# Mutating a minibinder against a Bacteroides glycosyltransferase

A tyrosine stood out at this site on a Bacteroides glycosyltransferase, offering a hydroxyl amid largely hydrophobic strand residues. A 66-residue minibinder covered the site with helix 1 and strand 3. All structures and binding effects here were computed, and none was measured.

Target: MGRIVFAGNTAWGMYNFRGKLMKRLLTLGHEVIVIVPYDEYIHELSKLGLKVETVKLKAKSLNPWFDLRLLIQYYKFLAKLRPDICFFYTIKPNIYASIAASLLKIPHIAITTGLGYAFLSKNMISKIVKVLYEN

Starting binder: MKIKVKIKVRDKKDGSDKEIIKTKEIDDKDVSDLEIQQKVEELVVDAYLKAEDEGFKVIGVEVRID

The predicted pose of the binder on its target:
């Protein structure tokens, strides 16, 4: 039995695209925490049996103060939770939650649409997934 | 396409490092990005669950898609 964190930029997206996976992990006896901004789908995530933590995230903002605040929020959550593995989705969680998890040496995978904006060339590297190691 | 998940693990008993590898080959005709993401997620979860069942601590995750 372990502790698993999922983080994305909307509760709607996490519920609709990853709800089945998260429910499977709960059914197998794992603790599952989802970290998302507040939206009306928080209720649907809670109904699955997930623990929900909220962050203040402005996906379209270019204000670096909001991004720094977001990084600090992820760091505080991850430091307290010490999950065994994390799954991150979408641009800002992929960047800032990954930075926080790397600082805390927590294993994580960042999942992007379109096969990895950080790794892709249109030629042959079909890999989307950014993987960071913890020692 | 071939999805290869490599999870680095540490044996809790002796501290040795090992790898758990899960591979899935899928027909990539008309496969959406979301379906690929979900297959990756499933493989990573399956490898994590195997590591936990065997008393290993996960220390890293690597995914390769060919």

Each mutant was built on the current lead, the best design up to that point, and compared with it.

## Strand 3 and its helical neighbors

V58S replaced a binder valine that rested on target P107. The predicted complex was looser than with the starting design, which stayed the current lead. Serine made no stable contact, suggesting that the proline needed a nonpolar partner.

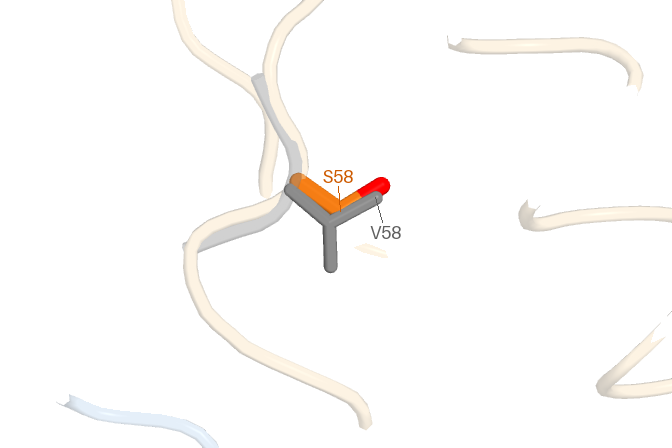
V58S, with no target residue near enough to draw; close-ups show old side chains in gray, new ones in orange and target residues in blue. The close-ups each come from a single predicted structure, whose polar contacts are dashed; the text goes by what most predictions agree on, which may be fewer bonds.

L49A+V61A trimmed a leucine lying against target L28 and H30 and a valine that grazed target I85, I109 and their surroundings. This mutant was predicted to stick far worse than the current lead. A61 settled on target I109, but A49 lost its partners and the binder shifted. Lost leucine packing was a plausible cause, though the mutations were not separated.

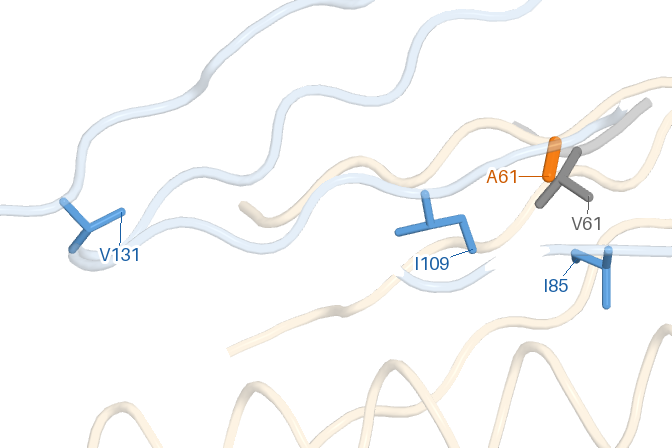
V61A beside target I85, I109 and V131.

E62I changed a glutamate that leaned on target V131. The model left the interface about as strong, so the current lead stood. Isoleucine only brushed target S121, apparently finding little to bury itself against.

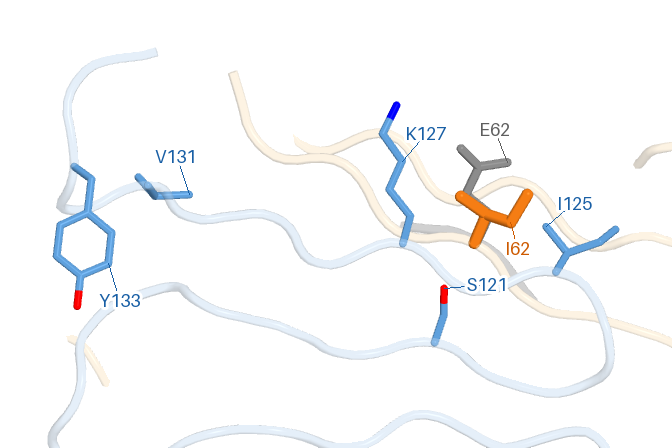
E62I with target S121, V131 and Y133.

## The start and middle of helix 1

L34A+Q37K altered a leucine on target F17 and a glutamine that touched target I111 and hydrogen-bonded to target R18 and the T112 backbone. The computed complex was much looser, and the pair was dropped. A34 no longer reached F17, while K37 lay against target I111 and T113 without either hydrogen bond. Lysine cannot accept a hydrogen bond from arginine, but either mutation could have done the damage.

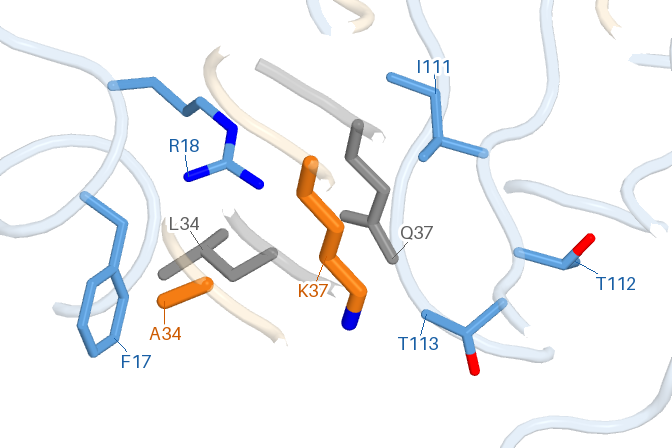
L34A+Q37K near target F17, R18, I111 and T112.

D33N+I65F changed an aspartate hydrogen-bonded to the target G114 backbone and an isoleucine skimming target S126 and K127. The mutant was expected to stick as well as the current lead and was not kept. N33 only grazed target T113 to L115, and F65 found no lasting partner, so the G114 bond seemed dispensable.

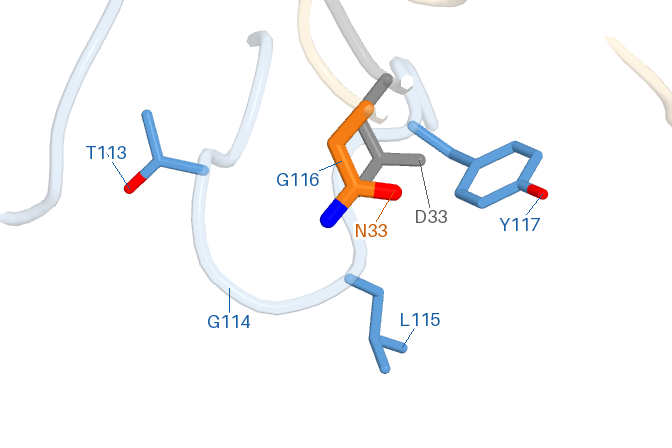
D33N alongside target T113, G114 and L115.

E41V removed a glutamate that formed a salt bridge with target R18, hydrogen-bonded to target Y89 and touched target L21 and I111. The model said this weakened the interface, and it was discarded. Valine met target F6, L21 and F87 as the binder shifted, and the salt bridge to target R24 passed from binder D46 to E42. The new packing probably failed to make up for leaving Y89 without its polar partner.

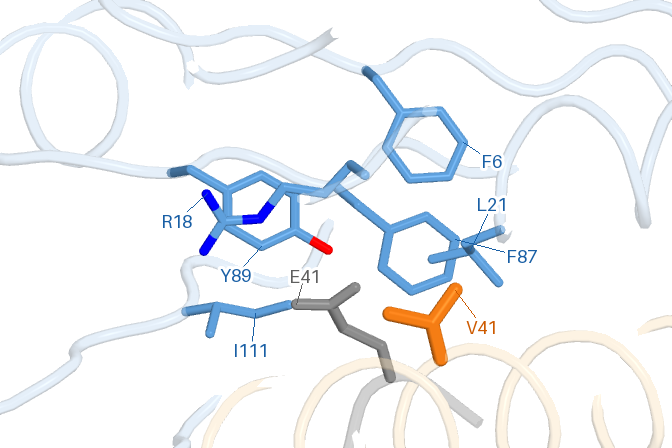
E41V among target F6, R18, L21, F87 and Y89.

L34I+E62S revisited the binder residues touching target F17 and V131, respectively. The predicted complex was tighter, and this mutant became the current lead. I34 still sat on F17, while S62 had no persistent contact. The contacts did not explain the gain, and neither mutation could be credited alone.

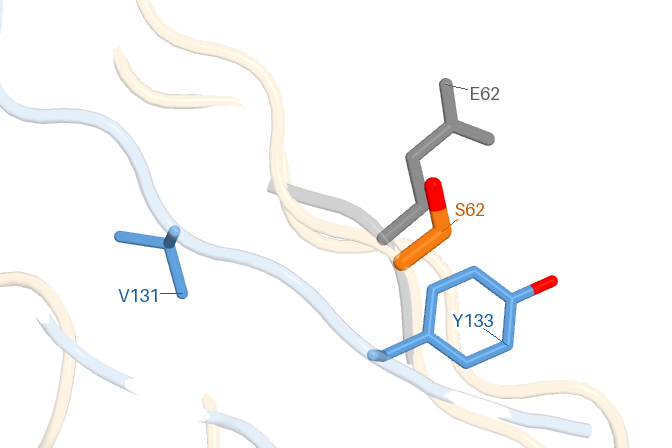
E62S near target V131 and Y133.

## The far end of helix 1

Q38R+L49F replaced a glutamine hydrogen-bonded to the target F17 backbone and the leucine on target L28 and H30. The mutant was predicted to stick much worse and was set aside. R38 kept the hydrogen bond and added target L21, while F49 left L28 for target G2, I4 and D84, retaining H30. The binder moved, and its D46 lost the salt bridge to target R24. Position 49 may have needed leucine's size, though both substitutions tried there came with a second mutation.

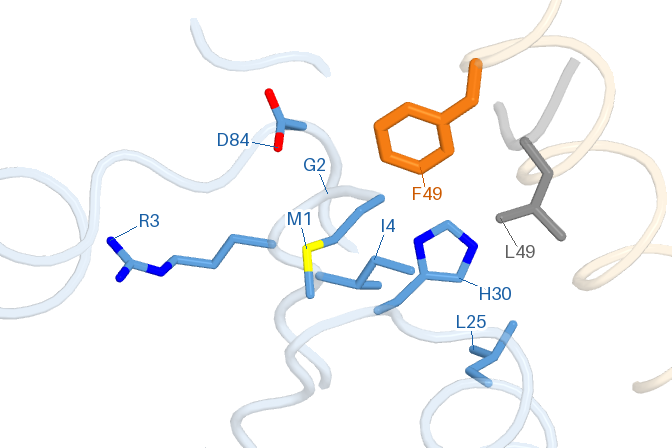
L49F facing target G2, I4, H30 and D84.

E52F swapped out a glutamate hydrogen-bonded to target H30 and the backbone of target M1 and G2. The model said it strengthened the interface, making this the current lead. The ring lay against those same residues, and binder Y48 gained a hydrogen bond to H30. Burying this edge under an aromatic ring probably paid better than polar bonds that had to compete with water.

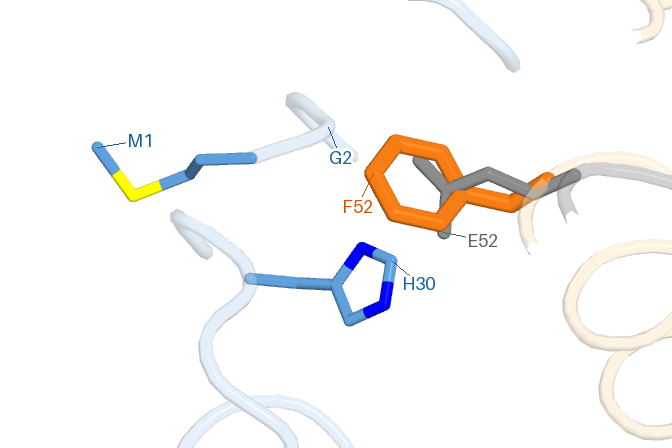
E52F against target M1, G2 and H30.

## The strands and the center of the site

I7L changed a strand 1 residue with no stable target contact. The predicted complex was no different from the current lead's, and the mutation was not kept. Leucine also stayed clear of the target, as might be expected of so conservative a swap.

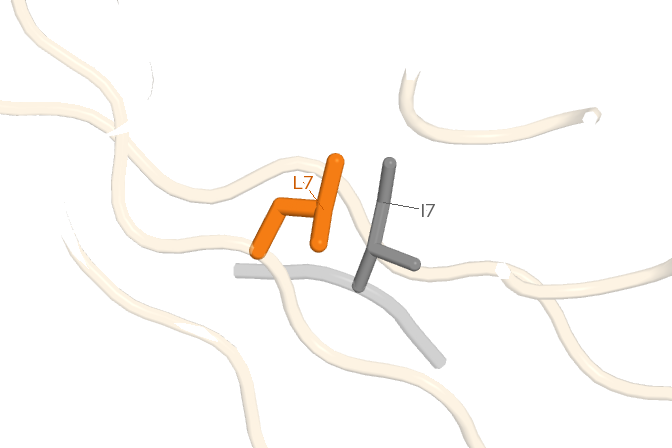
I7L, with no target residue close enough to show.

G60L added a side chain where glycine had grazed target P107 and Y133. The mutant was expected to stick equally well, leaving the current lead in place. Leucine merely skimmed P107, so its bulk apparently filled no pocket.

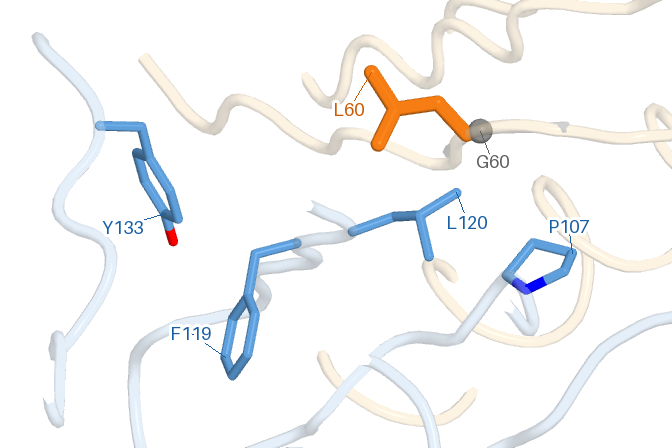
G60L near target P107, F119 and Y133.

E41S+V63A shortened the glutamate engaging target R18, L21, Y89 and I111 and a valine resting on target I109. The model said the pair strengthened the interface, and it became the current lead. S41 gave up the salt bridge but kept the hydrogen bond to Y89. A63 met target F119, while binder V61 took over I109. Unlike valine at 41, serine could satisfy the tyrosine, and it buried no charge. That may have helped, but its share could not be separated from that of V63A.

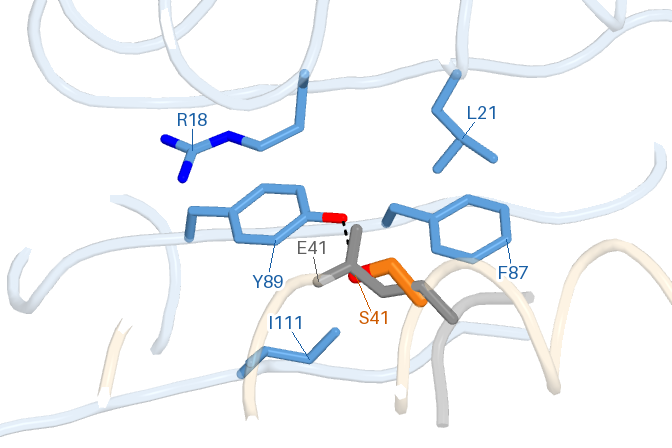
E41S with target R18, L21, F87, Y89 and I111.

D33K+S41M replaced that serine, bonded to target Y89, and the aspartate, which now touched target T113 and hydrogen-bonded to target Y117. The computed complex was far looser, and the current lead stood. K33 only brushed Y117, and M41 pressed against target F87, Y89 and I111 without a hydrogen bond. This echoed E41V, although the charge reversal at 33 could also have been responsible.

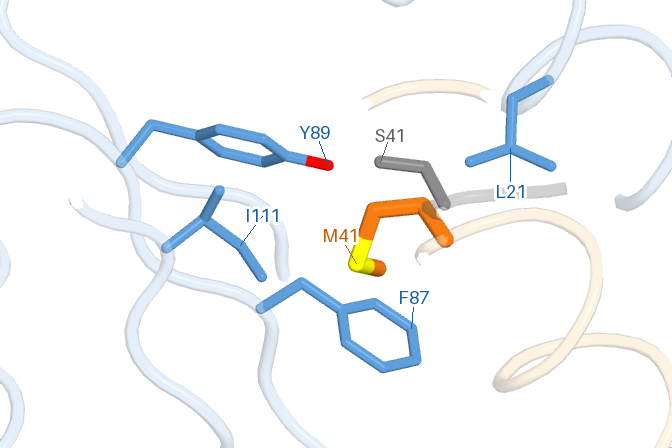
S41M beside target L21, F87, Y89 and I111.

G60L+D66N combined changes at the glycine grazing target P107 and at the binder's last residue, which had no lasting contact. The mutant was predicted to stick as well as the current lead and was not adopted. L60 again only skimmed P107 and N66 stayed free, suggesting that both were peripheral.

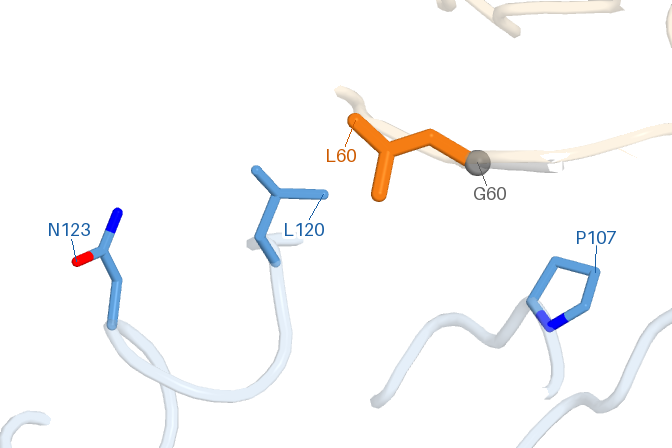
G60L near target P107, L120 and N123.

## The hydrophobic face of helix 1

V45A trimmed a valine nestled against target L21, L25 and F87. The model left the interface about as strong, and valine was retained. Alanine made only glancing contact with those residues. Binder F52 regained target G2, but the contacts did not clearly explain the tolerance.

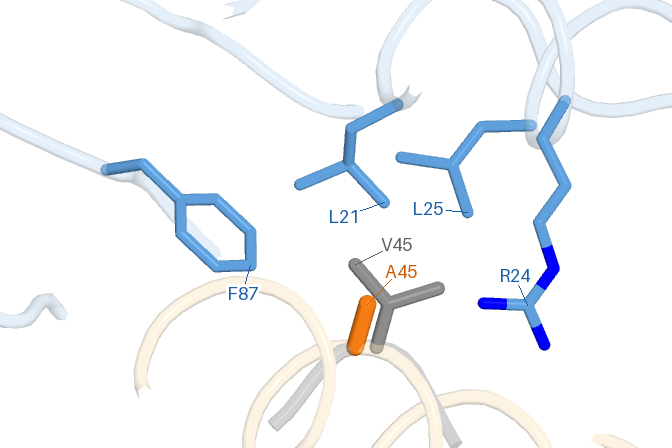
V45A facing target L21, L25 and F87.

Y48F removed the hydroxyl from a tyrosine that lay on target I4, H30 and I85 and hydrogen-bonded to H30. The predicted complex was about as tight, so the current lead was unchanged. In a shifted pose, F48 kept I4 and I85 and exchanged H30 for target D84. The ring therefore seemed to matter more than the hydroxyl.

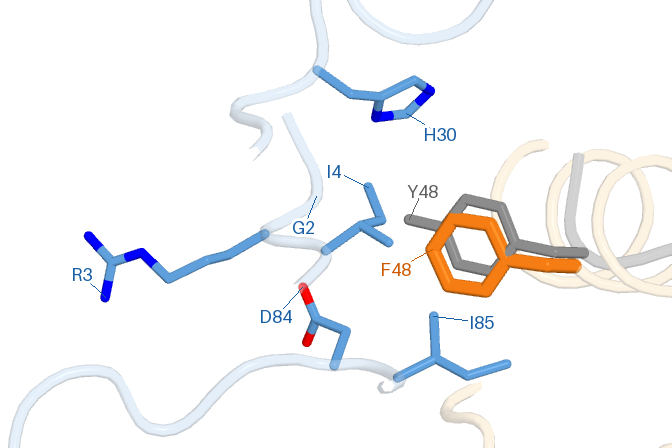
Y48F among target I4, H30, D84 and I85.

## Strand 3 and the binder's loop

V61P replaced a valine that contacted target I85 and I109 and whose backbone hydrogen-bonded to target S121. The mutant was predicted to stick far worse and was dropped. Proline kept only I109, and the pose moved. Lacking a backbone NH and fitting poorly in strands, it probably disrupted the geometry here. The earlier V61A mutant had also fared badly, though alongside L49A.

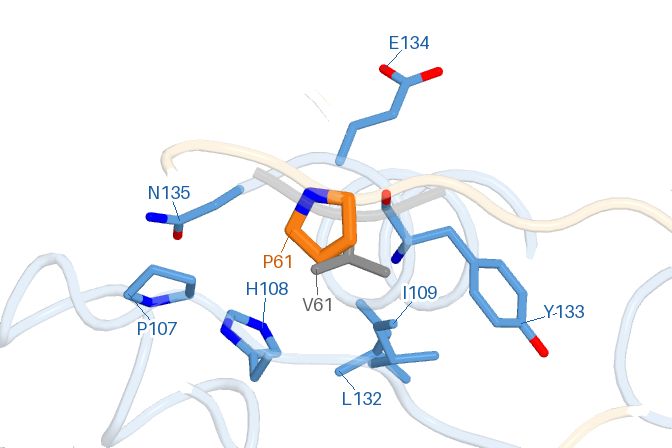
V61P beside target P107, H108 and I109.

D30G+R64T changed a loop residue and a strand 3 residue, neither in stable contact with the target. The model said the interface held about as well, and the pair was not kept. The pose shifted, but both positions remained unengaged, which probably explained their tolerance.

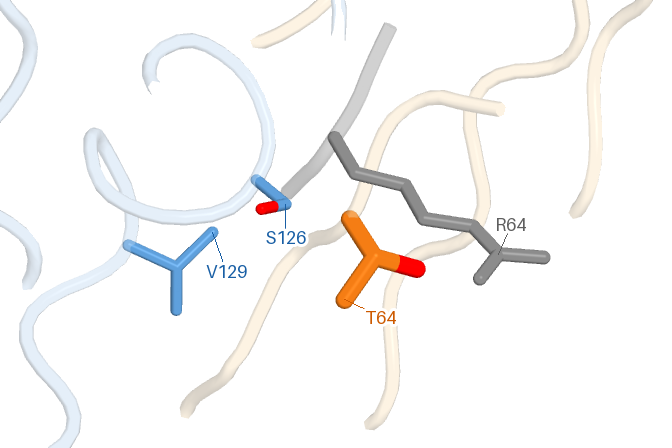
R64T near target S126 and V129.

## What the site favored

The best design carried L34I+E41S+E52F+E62S+V63A. It had a confidently modelled interface and was predicted to bind far better than the starting binder.

Final binder: MKIKVKIKVRDKKDGSDKEIIKTKEIDDKDVSDIEIQQKVSELVVDAYLKAFDEGFKVIGVSARID

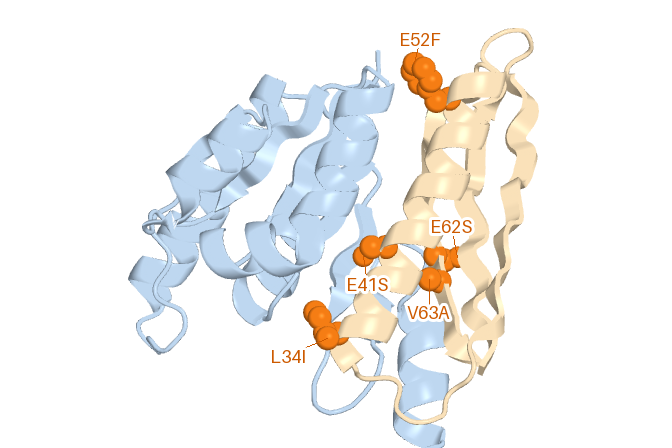
The final complex, with the target in pale blue, the binder in pale orange and side chains that differ from the start as orange spheres.

The predictions favored a largely hydrophobic helix face with well-placed polar groups. On the binder, that meant isoleucine at 34 on target F17, an aromatic at 48 over target I4 and I85, leucine at 49 by target L28, and phenylalanine at 52 against target M1 and H30. Position 41 did best with a hydrogen-bonding partner for target Y89, and serine sufficed alongside alanine at 63. Binder Q37 and D46 paired with target R18 and R24, though neither was tested alone.

On strand 3, the predictions favored valines at 58 and 61, covering target P107, I85 and I109, with A63 on target F119. Binder positions 7, 30, 45, 60, 62, 64 and 66 tolerated the changes tried. The choices to avoid were serine at 58, proline at 61 and a nonpolar residue at 41. With less certainty, because they came in pairs, the predictions also disfavored lysine at 33 or 37, alanine at 34, arginine at 38, and shrinking or enlarging L49.